Q: What surface of the trehalose operon repressor does this 67-residue minibinder cover?

Target: MTEGGLIQKVQGRGSMVLKQEILNFPVSGLTSYQELTNVLQLSTKTDVVSLDMITVNSSLSHLTGFEPYSKVWKVVRTRSIDGKVSVVDTDYLAVDVVPELTTAIAEKSIYEYLENKLGLDIAYAQKEITVEPTNREERELMQSKDDYLVLIKSRVYLGDTQQFQYTESKHKIDKFRFVDFARRKHSL

Starting binder: GPVYFDLEYAGIPVKAVREGRRLSIAYRSLRGIPTFVRLRIPEDADAEEVIRLVMFLLVIIDRQFNQ

Modelled complex:
């Protein structure tokens, strides 16, 4: 057991304590999004831009991992922090697993609904994070002038290894200043 | 060679490995979901920068599970 700090194990390197200044959040003690929001004194709101049931075509199948011709919910939501849209989430949820999905559910917590109402055995998630060019729709939804955004692609699986969700979460690059700090050799 | 990080986030063990520009992270989210993350990072990021990035990403990712 470590002494409650961050540990780096490389070629005999010792323990390291992480300091975080941009979001001003402690490394330990964070337990949920709402706790993070409270610590940062941020106000958040979720808006559903669209909710549709669609059939997976070949292009979408390659993107999401869902089988062609299967049906999925496509949910587009914006997340506002202090009145500014900072995140655009696009979720694809297998209709076979999630037979009903409403705007009211999507405005609250989809995962709470999946776990508490549907009783899904959500087993694991795989995520990939990249920096991508911002398109016109994203500029409009996020009111962003940035040429790039941070994209988090996620695939989420049930206990039987069935993928039931694919998500694209798009973040303004200024919210990822710590990705930028990895490149800030800013001493002059 | 690979660089390993054995970290802790909100009392939860976090394992990360860096191979050049590739960073992989494994942890259990605050909702209890085993989560595996891959990304590319700058080649010149040092260990402290990687740790800070990992912690920030876990906060953002857990946000997704609570929405």
């Amino acid at each position: 057991m470590t002494e409650g700090g961050l540990i780096q194990k490389v070629q005999g390197r010792g323990s390291m304590v992480l300091k975080q200044e941009i979001l001003n959040f402690p490394v330990s003690g964070l337990t949920s999004y709402q706790e993070l929001t409270n610590v940062l004194q941020l106000s958040t709101k979720t808006d559903v831009v669209s909710l549709d049931m669609i059939t997976v075509n070949s292009s979408l199948s390659h993107l999401t991992g869902f089988e062609p011709y299967s049906k999925v919910w496509k949910v587009v939501r914006t997340r506002s922090i202090d009145g500014k849209v900072s995140v655009v989430d696009t979720d694809y949820l297998a209709v076979d697993v999630v037979p009903e999905l409403t705007t009211a559910i999507a405005e609250k917590s989809i995962y709470e609904y999946l776990e508490n109402k549907l009783g899904l055995d959500i087993a694991y998630a795989q995520k990939e994070i990249t920096v991508e060019p911002t398109n016109r729709e994203e500029r409009e939804l996020m009111q962003s002038k940035d040429d790039y955004l941070v994209l988090i692609k996620s695939r989420v699986y049930l206990g039987d290894t069935q993928q039931f969700q694919y998500t694209e979460s798009k973040h303004k690059i200024d919210k990822f200043r710590f990705v930028d700090f990895a490149r800030r050799k800013h001493s002059l | 060679g690979p660089v390993y990080f054995d970290l802790e986030y909100a009392g939860i063990p976090v394992k990360a490995v860096r191979e050049g520009r590739r960073l992989s992270i494994a942890y259990r989210s605050l909702r209890g979901i085993p989560t595996f993350v891959r990304l590319r990072i700058p080649e010149d990021a040092d260990a402290e920068e990687v740790i800070r990035l990992v912690m920030f990403l876990l906060v953002i990712i857990d946000r997704q599970f609570n929405q």

A: It covers an exposed strand edge and its neighboring side chains. The binder's fourth strand pairs with target A125, K127 and I129, while its helix lies against target F176, F178 and F181. All structures and binding changes here come from computational prediction, not laboratory measurement.

Q: What do the binder substitutions R31->N, T35->I and E49->G do together?

A: They are predicted to diminish binding sharply. Loop residue R31 originally pairs with target E115, strand residue T35 touches target K127, and helix residue E49 forms a salt bridge with target K185. Losing two charge pairs may matter, but the variant cannot be placed reliably.

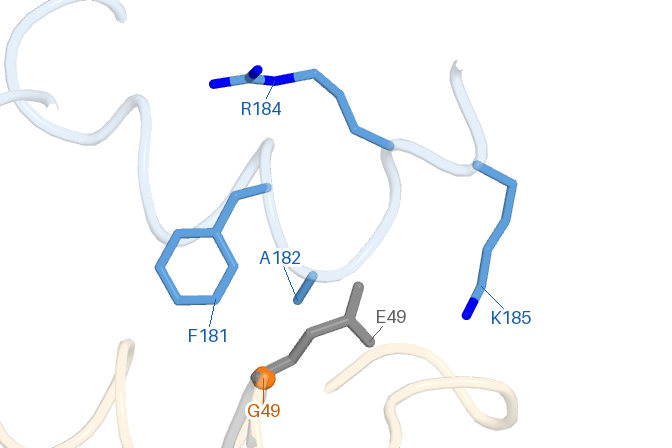
E49->G overlaid on the earlier pose near target F181 and K185, with the old side chain gray, the new orange and target residues blue. Only one of the repeated predictions is pictured each time, with dashes for its possible hydrogen bonds; the discussion ignores those that don't recur across predictions.

Q: And Q64->E, in the helix?

A: This is predicted to boost binding greatly and becomes the running best. Glutamine hydrogen-bonds to target K127 and S169. Glutamate keeps the serine bond and forms a salt bridge with the lysine. That charge match probably helps, although the pose also shifts.

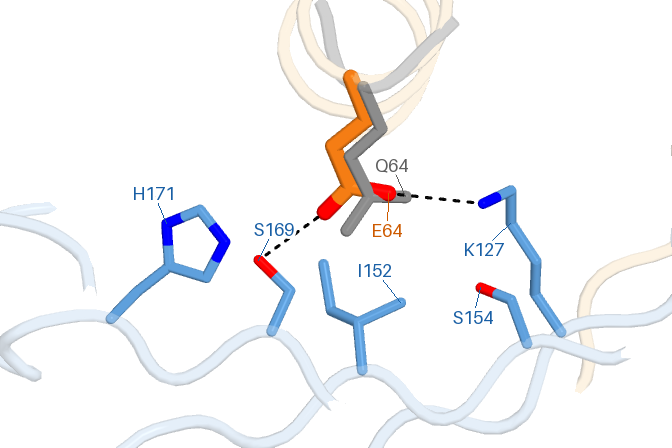
Q64->E beside target K127 and S169.

Q: What about adding R31->T, P34->V and A45->F?

A: Binding is predicted to diminish steeply, with no dependable pose. The variant removes R31's salt bridge to target E115 and the strand proline resting on target Y124, and enlarges a loop residue without a lasting contact. Their effects cannot be separated.

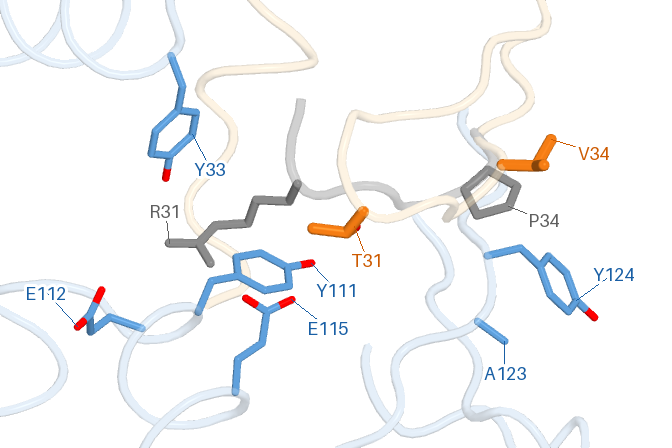
P34->V and R31->T overlaid on the earlier pose near target Y124 and E115.

Q: How does the loop substitution A10->S fare?

A: It is predicted to diminish binding greatly. Neither side chain holds onto the target, so local contacts do not explain this. The binder does shift, losing E64's hydrogen bond to target S169.

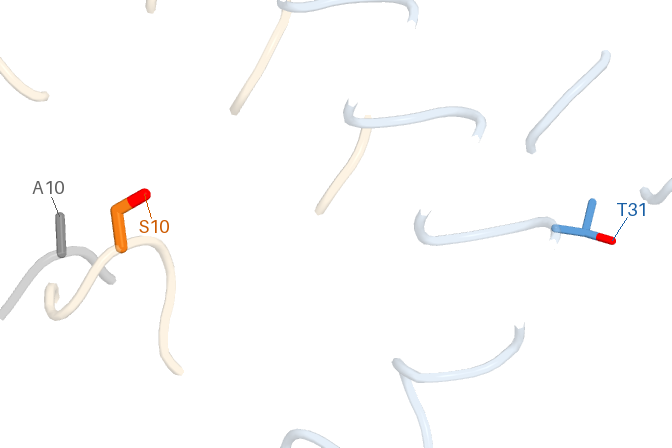
A10->S with target T31.

Q: And R63->E, in the helix?

A: It is predicted to boost binding, and joins E64 in the running best. Arginine rests against target L40 but sits near the positive target K175. Glutamate only grazes target Q41 and R79, so relief of repulsion seems the likelier benefit.

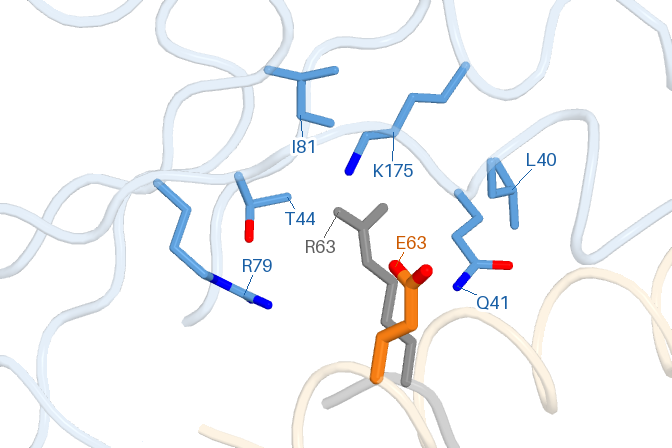
R63->E among target L40, Q41, R79 and K175.

Q: What does R40->F do on the fourth strand?

A: Predicted binding diminishes sharply. Arginine only brushes target I129, S187 and L188, and the variant has no trustworthy placement, leaving the cause unclear.

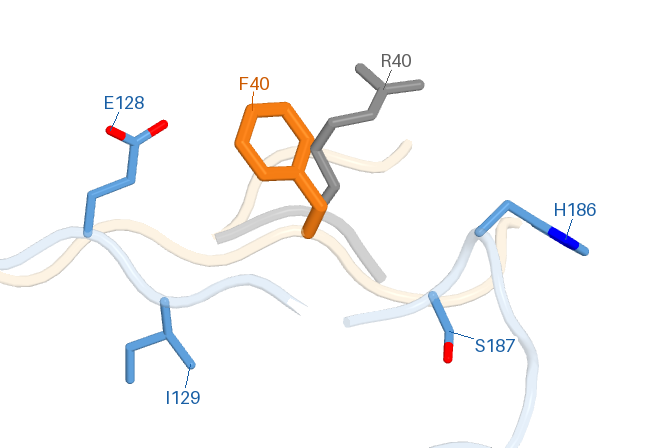
R40->F overlaid on the earlier pose near target I129 and S187.

Q: How about E8->T, F56->P and Q67->H?

A: Together they are predicted to diminish binding greatly, leaving the pose uncertain. In the running best, E8 has no stable partner, F56 lies against target K175, F176 and F178, and terminal Q67 contacts target T46, R79 and I110. Proline could disrupt the helix, though its effect is not isolated.

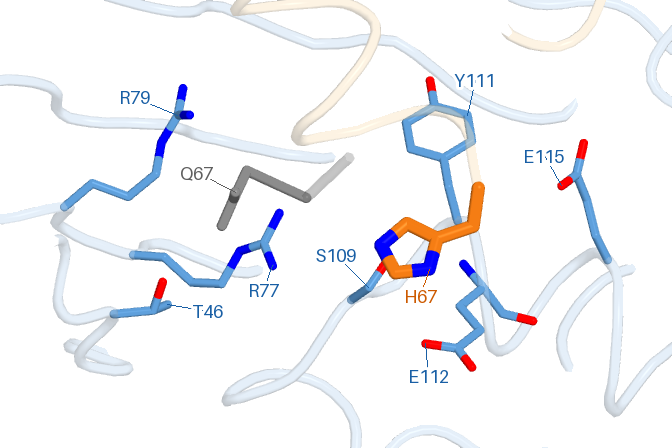
Q67->H overlaid on the earlier pose near target T46 and R79.

Q: And F56->R alone?

A: It is predicted to diminish binding severely. No reliable pose emerges, but a positive side chain plausibly suits neither the aromatic target F176 and F178 nor the neighboring target K175.

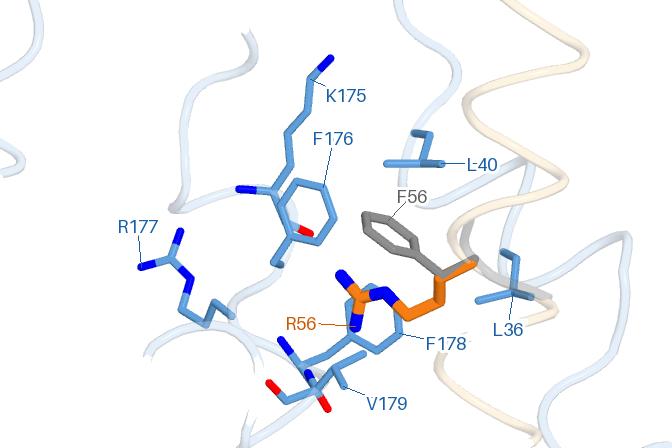
F56->R overlaid on the earlier pose near target K175, F176 and F178.

Q: What happens with E8->R, E64->V and Q67->M?

A: Binding is predicted to diminish greatly. In a shifted pose, R8 meets target Q20, V64 skims target Y33 and M67 touches target Y111. Hydrogen bonds from E64 to target S169 and from Q67 to target T46 and I110 disappear, suggesting that nonpolar replacements serve this region poorly.

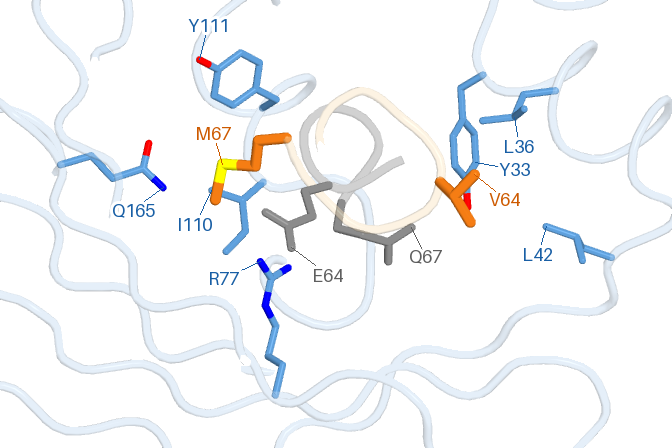
Q67->M and E64->V near target Y33 and Y111, with the old binder overlaid on the new pose.

Q: And R21->D, R52->G and E64->R?

A: This variant is predicted to diminish binding heavily. Loop position 21 and helix position 52 lose only faint contacts, while position 64 trades its hydrogen bond to target S169 for glancing ones. Charge reversal there could hurt, as could glycine loosening the helix.

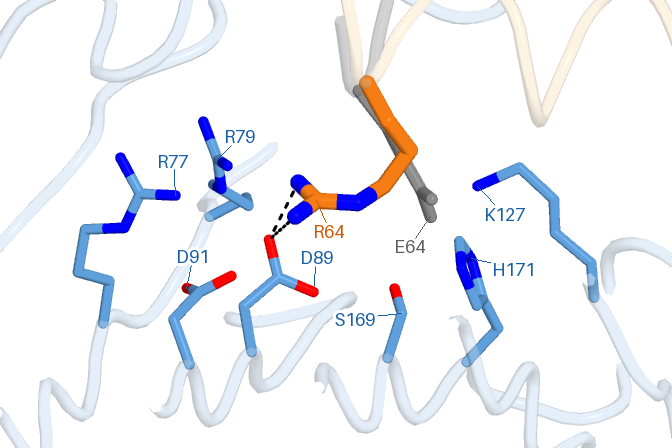
E64->R among target R79, D89, S169 and H171.

Q: What about P34->E, N66->S and Q67->R?

A: They are predicted to boost binding, and all enter the running best. E34 adds a backbone hydrogen bond to target A123, plausibly because it has the amide hydrogen that proline lacks. S66 preserves a backbone bond to target S109. R67 gains a salt bridge with target D89 and hydrogen bonds to target R77 and S169, despite the like charge of target R79 nearby. No substitution can be credited alone.

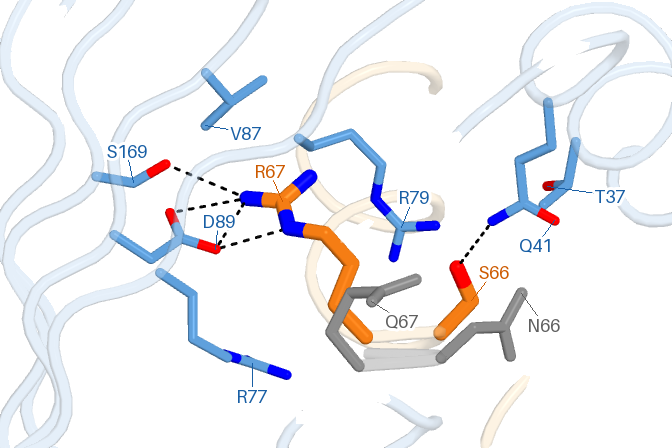
Q67->R and N66->S near target R77, R79, D89 and S169.

Q: How does T35->Y fare?

A: It is predicted to diminish binding sharply. Threonine sits against target K127 where the strands pair. Tyrosine may be too bulky there, though no dependable pose confirms it.

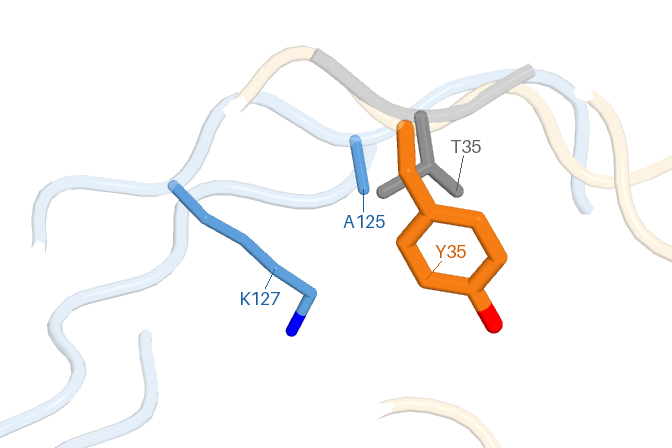
T35->Y overlaid on the earlier pose beside target A125 and K127.

Q: And F56->V?

A: Predicted binding is about unchanged, so F56 stays. Valine keeps contact with target F178 but loses target K175 and F176, while binder I60 picks up the latter. A smaller hydrophobic residue apparently suffices.

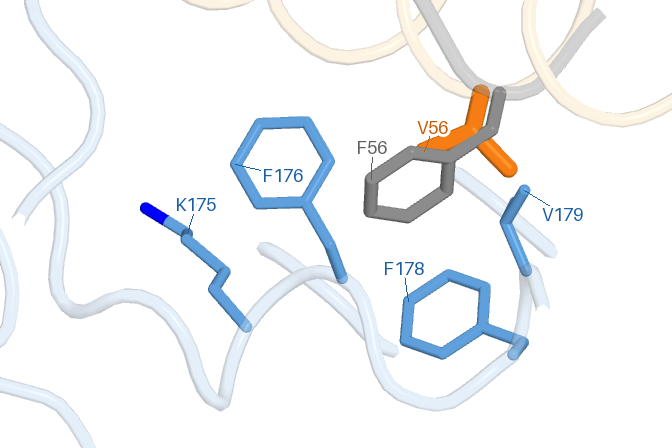
F56->V beside target K175, F176 and F178.

Q: What does R40->S do?

A: Binding is predicted to hold level, and R40 is retained. Both residues barely reach target I129. Arginine thus seems dispensable, suggesting that phenylalanine's earlier penalty reflects its own shape or hydrophobicity.

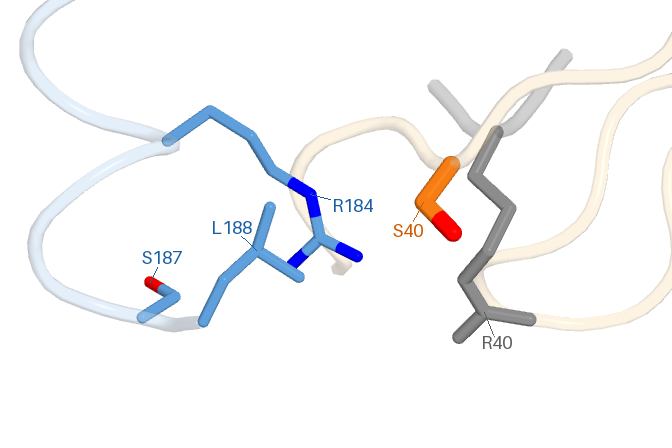
R40->S near target R184, S187 and L188.

Q: And F36->N, on the same strand?

A: It makes little predicted difference and is not kept. Both residues bond to target A125 and K127 through the backbone, which probably explains the tolerance.

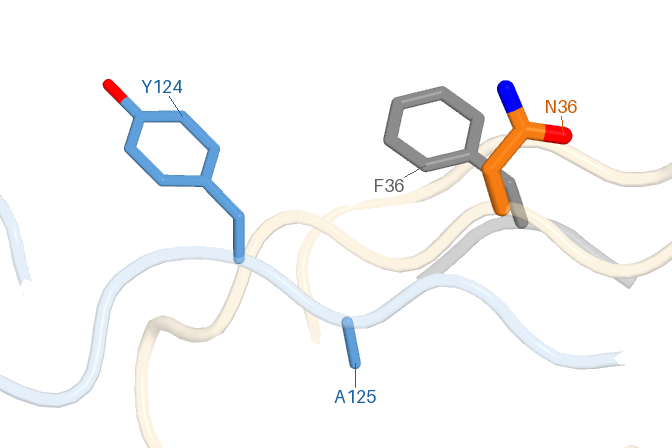
F36->N beside target Y124 and A125.

Q: How about D62->N, in the helix?

A: It is predicted to diminish binding greatly. Neither residue has a persistent target contact. The pose moves and binder P42 leaves target R184, but the cause remains unexplained.

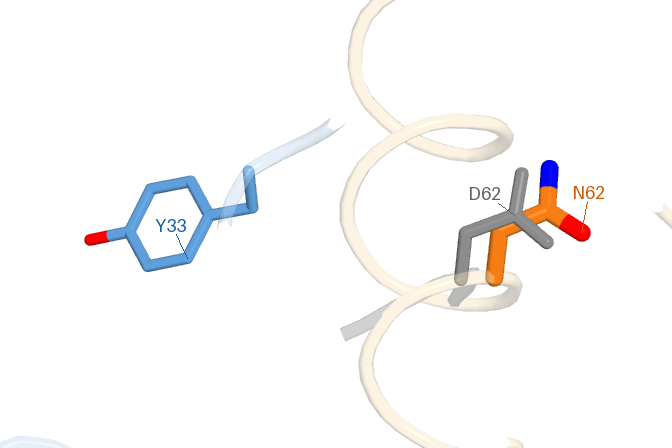
D62->N with target Y33.

Q: And E8->R alone, on the first strand?

A: Predicted binding stays much the same, so E8 remains. Neither residue engages the target steadily. This points toward E64->V or Q67->M in the earlier combination, although the background differs.

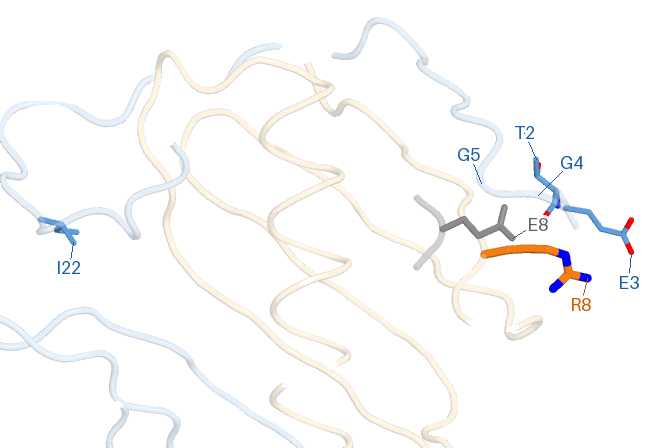
E8->R with target E3 and I22.

Q: Which design is best overall?

A: The one carrying P34->E, R63->E, Q64->E, N66->S and Q67->R, which together are predicted to boost binding greatly over the start.

Its sequence: GPVYFDLEYAGIPVKAVREGRRLSIAYRSLRGIETFVRLRIPEDADAEEVIRLVMFLLVIIDEEFSR

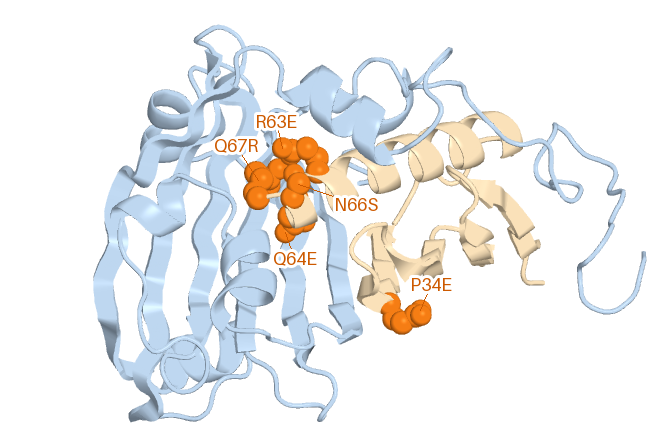
The whole complex, with the target pale blue, the binder pale orange and substituted side chains as orange spheres.

Q: What does this target want from a binder?

A: The predictions favor a strand whose positions 34, 36 and 38 pair through the backbone with target A123 to I129, with a compact side chain at 35. Along the binder's helix, they favor hydrophobic residues at 53, 56 and 57, with phenylalanine or valine serving at 56.

The clearest single gain is glutamate at 64, facing target K127. Glutamate is also favored at 63, which pairs with target R79 in the best design. Arginine at 67 reaches target D89, though its support comes from a combined variant.

The predictions argue against arginine at 56 or 63, tyrosine at 35 and phenylalanine at 40. They also favor keeping binder A10 and D62, where small substitutions are costly even without steady target contacts.